Client: The target is the Rap1a immunity protein domain-containing protein from Afipia sp. Root123D2.

Target sequence: MPFIHREMVMNFKTTLSAALFVVFTTPAFAGFFDGNELHKKCSPDFREFALGYMAGITDKSIIDHSAFYAAWQATVDTNATTEARNKLQRNMSRASLAMGKFCMPDSVRLSQVLDVFCKYVSNNPESRHLNGAELFSKAMRAAWPCPVIE

Starting minibinder: MELDLTPEQEKKLEKAEKIAEKIEKDLPGAKFAFLTYAKIALAKESGVDLGQPDISMEDIKKWFDEMSEALVEQNPKIKKDAEELRKVMFG

Consultant: All structures and outcomes here are computed predictions, not measurements.

Client: Is changing the binder's methionine 1 to tyrosine and threonine 36 to leucine likely to hurt the interaction?

Consultant: Yes, it is predicted to hurt. Leu36, in binder helix 2, keeps threonine's contacts with target Phe68 and Trp72 and adds Met99, which binder residue 1 no longer holds. The pose shifts and hydrogen bonds rearrange, so neither substitution can be blamed alone.

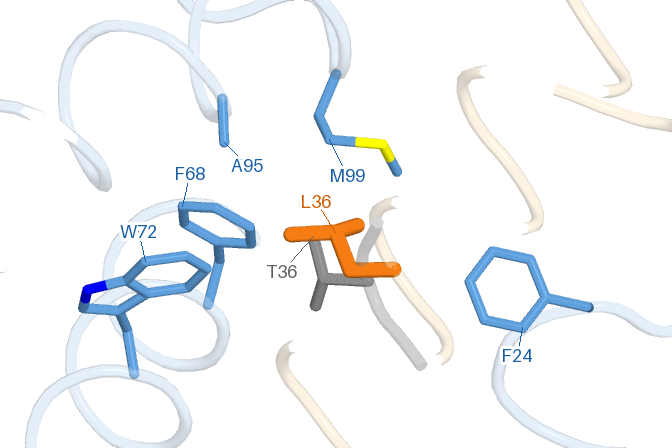
Threonine 36 to leucine, with the old side chain gray, the new one orange, and target residues including Phe68, Trp72 and Met99 blue. In every panel, a dashed line is a polar contact in that particular model; the description keeps to bonds found in a majority of the models.

Client: Would alanine 33 to proline make the binder better?

Consultant: Probably, yes; predicted binding improves. In helix 2, alanine rests against target Trp72, while proline also reaches Thr75 as the pose shifts. Its compact ring may fill this spot more fully. This mutant becomes the parent, the design that further substitutions build on.

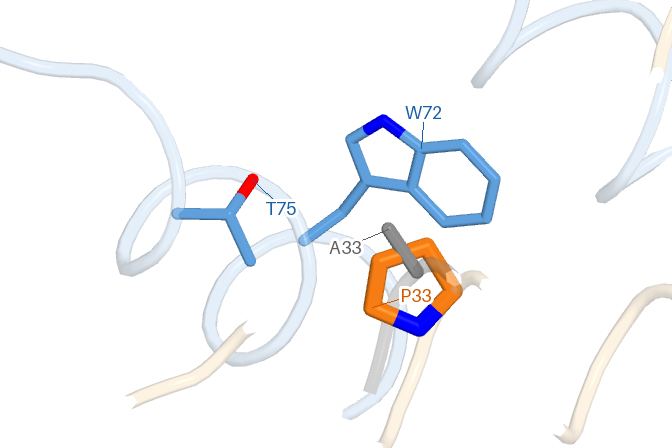
Alanine 33 to proline beside target Trp72 and Thr75.

Client: Would swapping the parent for the mutant with leucine 50 to tryptophan and glutamate 73 to tryptophan improve our hit?

Consultant: No, a predicted setback. Binder loop residue 50 goes from grazing the target to hydrogen bonding with its Ala98 and Arg141, while binder Trp73 finds no steady partner. These contacts don't explain the decline.

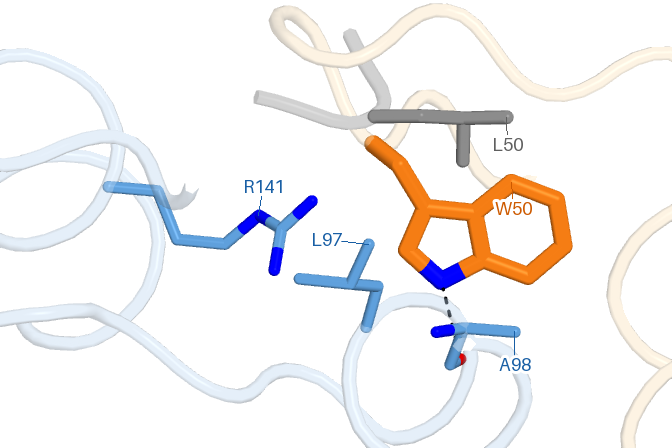
Leucine 50 to tryptophan near target Leu97, Ala98 and Arg141.

Client: Is glutamate 2 to methionine likely to hurt?

Consultant: No, the modelled interaction stays about the same. Methionine removes a negative charge near target Glu134 and touches target Ala30, apparently to little effect at this end of the binder. The parent stays.

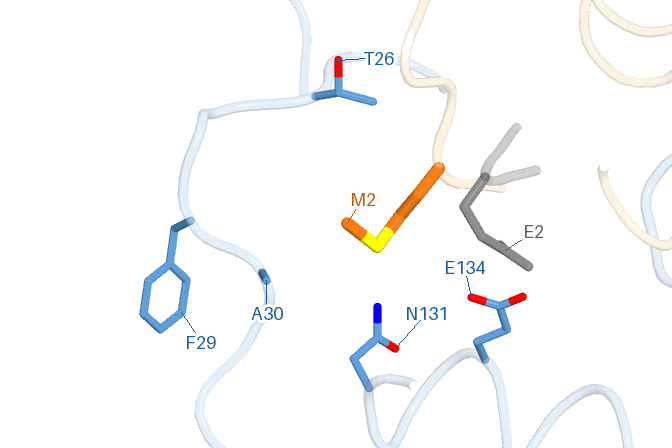
Glutamate 2 to methionine near target Ala30 and Glu134.

Client: Would aspartate 4 to asparagine make the binder better?

Consultant: Probably not; the prediction looks unchanged. Neither side chain makes lasting contact with the target from this loop, and the mutant is set aside.

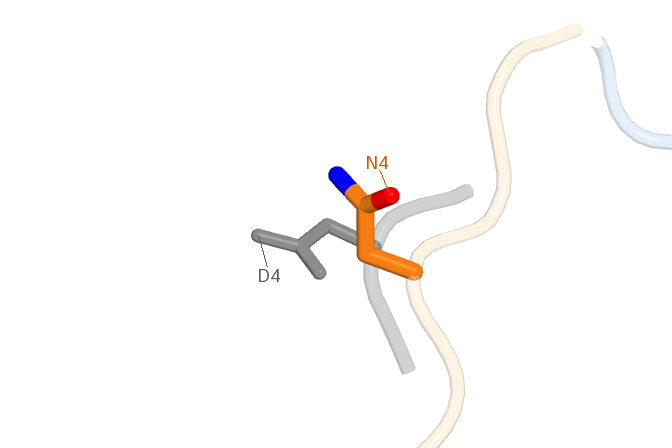
Aspartate 4 to asparagine, with no target residue close enough to draw.

Client: Would glutamate 69 to tryptophan plus alanine 70 to methionine improve on the parent?

Consultant: No, it's a lateral change in the predictions. In helix 3, Met70 extends alanine's contact with target Leu88 to Lys87 and Asn91, while Trp69 holds nothing. Binder Leu71 and Gln74 lose interactions, perhaps cancelling the gain.

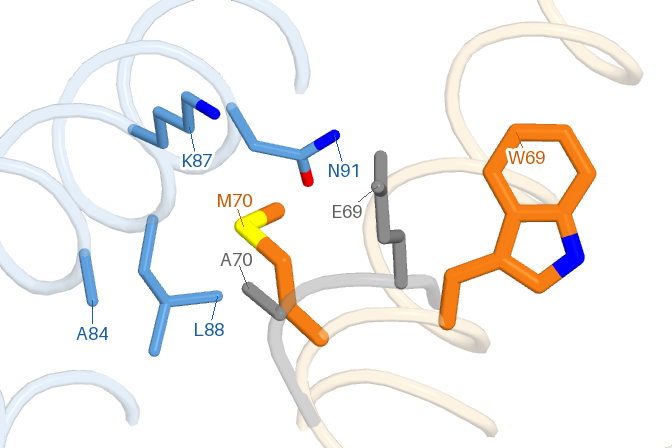
Glutamate 69 to tryptophan and alanine 70 to methionine near target Lys87, Leu88 and Asn91.

Client: Is it likely to hurt if we combine glutamate 2 to methionine, glycine 29 to glutamine, glutamate 66 to aspartate and glutamine 74 to phenylalanine?

Consultant: Yes, binding is expected to suffer. Binder Gln29 settles against target Thr75, and binder Asp66 keeps the salt bridge to target Arg94. Binder Phe74 trades hydrogen bonds to the target backbone at Thr75 and Asp77 for nonpolar contact with Ala80, Ala84 and Leu88. That trade may be costly, but four substitutions and a shifted pose obscure the cause.

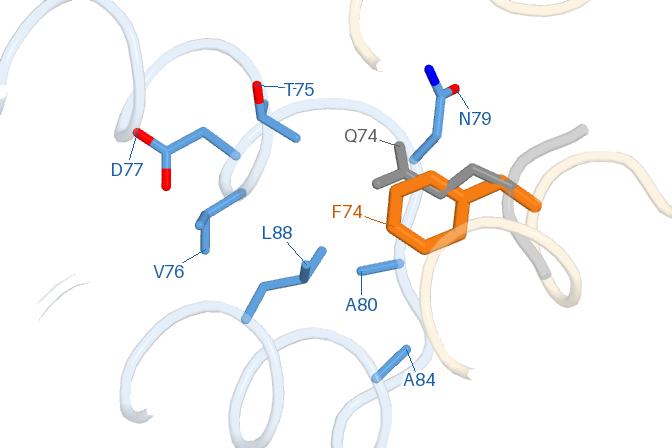
Glutamine 74 to phenylalanine near target Thr75, Asp77, Ala80, Ala84 and Leu88.

Client: Would glutamate 2 to glutamine with glutamate 66 to valine make the binder better?

Consultant: Probably not; the prediction looks far worse, with no reliable placement of the binder. Valine cannot form glutamate's salt bridge to target Arg94. Since position 2 tolerates methionine, I suspect position 66.

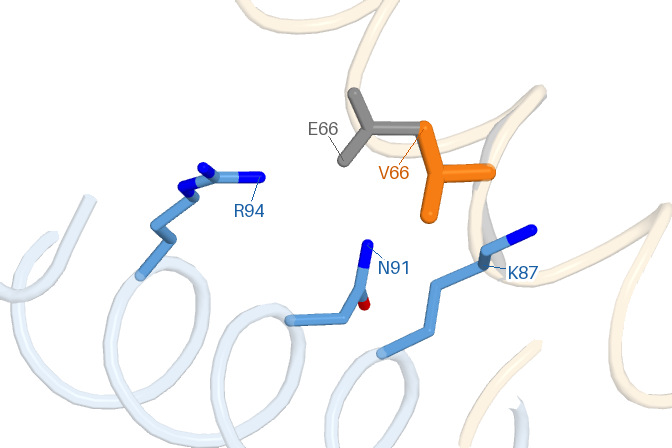
Glutamate 66 to valine, laid onto the parent's pose near target Lys87, Asn91 and Arg94.

Client: Would a mutant with phenylalanine 32 to valine, tyrosine 37 to phenylalanine, glutamine 52 to phenylalanine and glutamate 58 to tyrosine improve our hit?

Consultant: No, a large predicted setback, and how it would dock is uncertain. The parent's Phe32 lies against target Phe68, Ala71 and Trp72, a patch valine may be too small to cover. Binder residue 37 also loses the hydroxyl available to bond with target Asn91. No single cause is isolated.

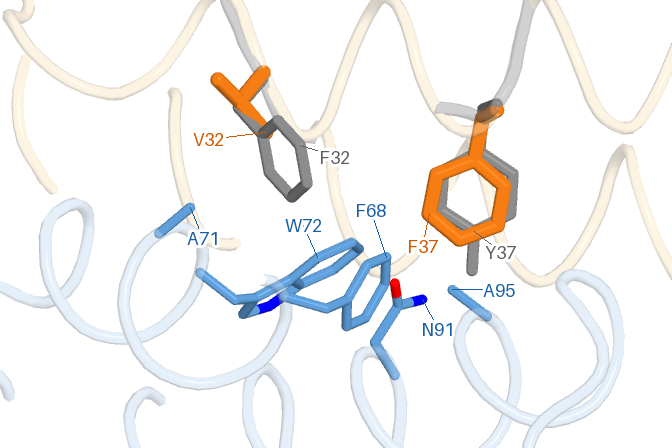
Phenylalanine 32 to valine and tyrosine 37 to phenylalanine, laid onto the parent's pose near target Phe68, Trp72 and Asn91.

Client: Is aspartate 4 to asparagine with tyrosine 37 to methionine likely to hurt?

Consultant: No, it is actually predicted to help. Methionine only brushes target Trp72 and Ala95, giving up tyrosine's packing and its hydrogen bond to target Asn91. However, binder Glu66 now bonds to that asparagine and pairs with target Arg90, while binder Met67 meets target Trp72. Asn4 alone is neutral, so Met37 probably deserves the credit, perhaps by leaving helix 3 room to settle. Both substitutions enter the parent.

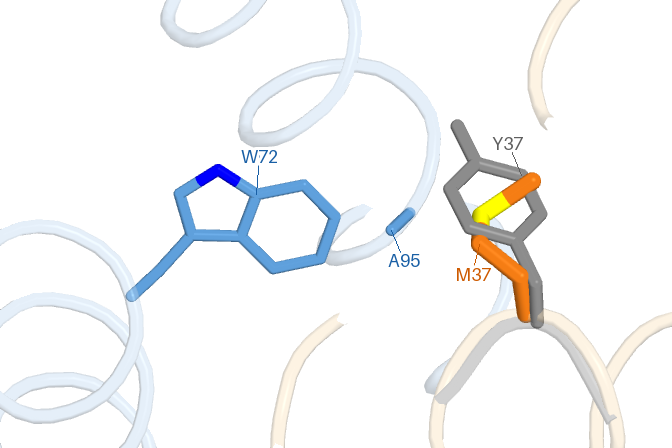
Tyrosine 37 to methionine near target Trp72 and Ala95, with the old binder laid onto the new pose.

Client: Would glutamate 66 to aspartate with alanine 70 to glycine make the binder better?

Consultant: Probably not; computed binding looks far worse. The shorter aspartate still reaches target Arg94 but loses Arg90 and Asn91. Glycine gives up most of alanine's contact with target Ala84, Lys87 and Leu88, and may also loosen the binder's helix.

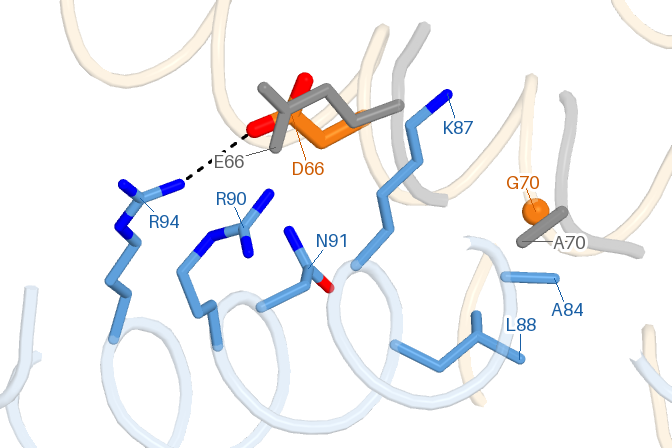
Glutamate 66 to aspartate and alanine 70 to glycine near target Leu88, Arg90, Asn91 and Arg94.

Client: Would switching to proline 33 to tyrosine plus threonine 36 to leucine improve our hit?

Consultant: No, a large predicted setback, leaving no trustworthy pose. Both parent residues sit against target Trp72, so larger ones may crowd it.

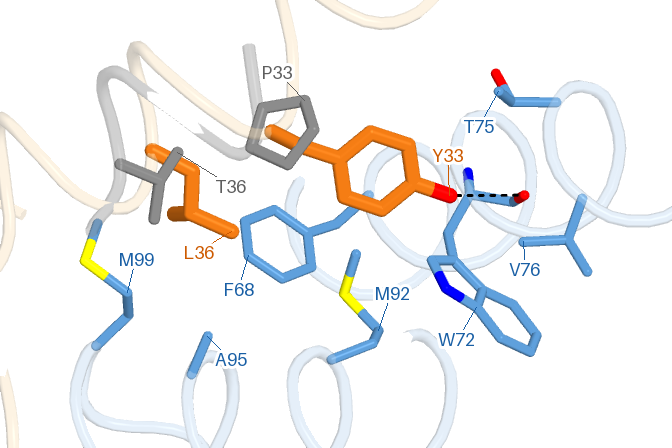
Proline 33 to tyrosine and threonine 36 to leucine near target Phe68, Trp72 and Thr75.

Client: Are proline 7 to valine, methionine 37 to valine, glutamine 52 to tyrosine and glutamine 74 to asparagine together likely to hurt?

Consultant: Yes, the modelled interaction weakens. Binder Tyr52 adds contact with target Ala98 and Val148, while the two new valines touch little or nothing. Binder Asn74 bonds to the target backbone at Asn79 instead of Thr75 and Asp77. Glutamine's length may matter, though it isn't tested alone.

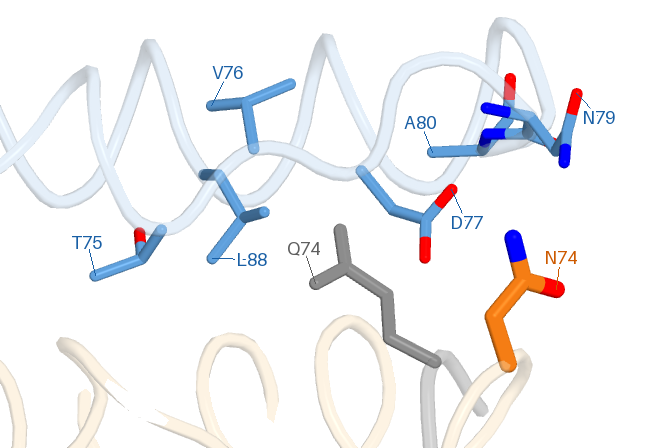
Glutamine 74 to asparagine near target Thr75, Asp77 and Asn79.

Client: Would phenylalanine 32 to isoleucine with leucine 50 to tryptophan make the binder better?

Consultant: Probably not; it is predicted to be far worse. Isoleucine keeps target Ala71 but loses the rings of Phe68 and Trp72, and binder Ile40 leaves target Met99. Lost aromatic packing is a plausible cause. Binder Trp50 may contribute too: it adds a hydrogen bond to target Ala98, yet both mutants carrying it fare worse.

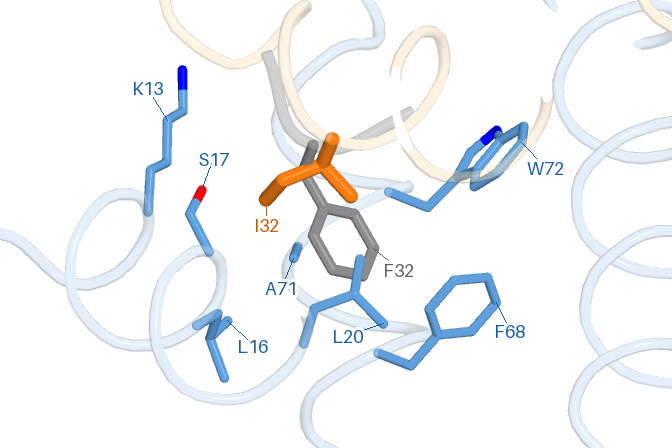
Phenylalanine 32 to isoleucine near target Phe68, Ala71 and Trp72.

Client: Would replacing the parent with the aspartate 49 to threonine mutant improve our hit?

Consultant: No, a computed setback. Neutral threonine loses this loop's salt bridge to target Lys138, suggesting that the charge matters. Binder Leu50 also lets go of target Ala98, and binder Glu66 of target Arg94.

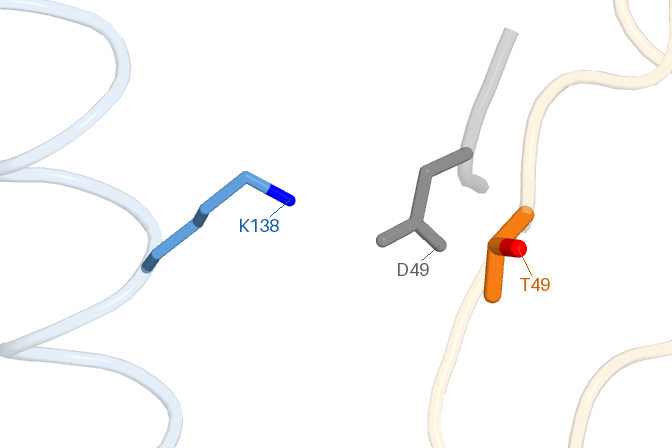
Aspartate 49 to threonine beside target Lys138.

Client: Is a mutant with leucine 35 to methionine, lysine 39 to isoleucine, proline 53 to leucine and isoleucine 55 to proline likely to hurt the interaction?

Consultant: No, it is expected to help. Binder loop residue 53, previously without a steady partner, now nestles against target Arg94, Leu97 and Val148. Binder Ile39 grazes target Met99, while binder residues 35 and 55 remain unengaged. Nearby, binder Asp49 gains a salt bridge to target Arg141, and binder Gln52 meets target Pro145. Leucine's nonpolar reach is an appealing explanation, but the four substitutions share the credit, and all are kept.

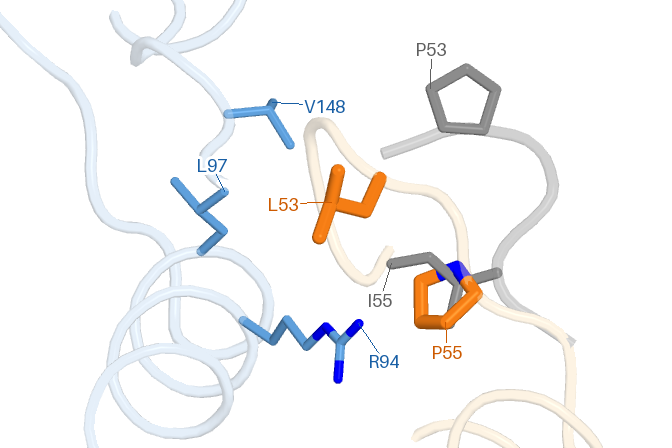
Proline 53 to leucine and isoleucine 55 to proline near target Arg94, Leu97 and Val148, with the old binder laid onto the new pose.

Client: Would glutamate 73 to arginine make the binder better?

Consultant: Probably not; predicted binding looks worse. Arginine loses glutamate's hydrogen bond to target Thr81 and puts positive charge near target Lys87, which likely repels it. Along the same helix, binder Glu66 loses target Arg90 and Asn91.

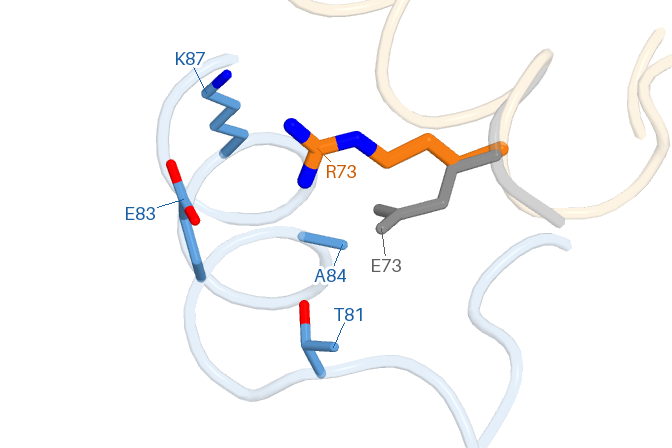
Glutamate 73 to arginine near target Thr81 and Lys87.

Client: Which design is best overall?

Consultant: The current parent, predicted to bind far better than the start. It carries Asn4, Pro33, Met35, Met37, Ile39, Leu53 and Pro55.

Final sequence: MELNLTPEQEKKLEKAEKIAEKIEKDLPGAKFPFMTMAIIALAKESGVDLGQLDPSMEDIKKWFDEMSEALVEQNPKIKKDAEELRKVMFG

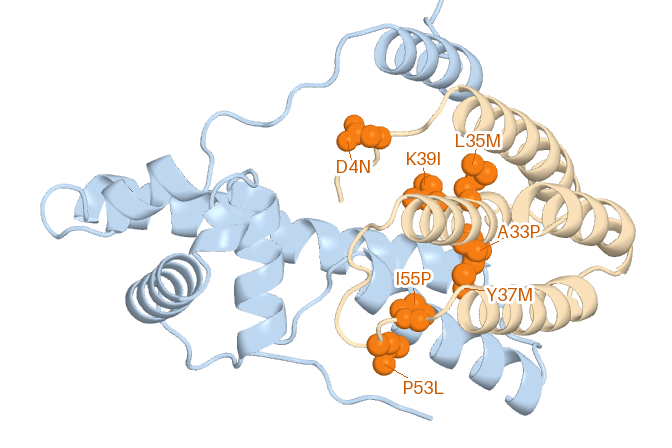
The final complex, with the target pale blue, the binder pale orange and side chains that differ from the start as orange spheres.

Client: What does this target want from a binder?

Consultant: On binder helix 2, the predictions favor aromatic Phe32 with compact Pro33 and Thr36 around target Phe68 and Trp72, nonpolar Ile40 against target Met99, and methionine over tyrosine at 37.

In the binder loop, they favor acidic Asp49 facing target Lys138 and Arg141, with leucines at 50 and 53 covering target Ala98, Leu97 and Val148.

On binder helix 3, they favor the long, acidic Glu66 for target Arg90, Asn91 and Arg94, small Ala70 against target Leu88, Glu73 bonding to target Thr81, and Gln74 reaching the target backbone.

They argue against removing the charge at binder position 49 or reversing it at 73. Less certainly, since those substitutions come in combinations, they discourage shrinking 32, 66 or 70, putting bulky residues at 33, 36 or 50, and replacing Gln74. Extra contacts alone do not guarantee better predicted binding.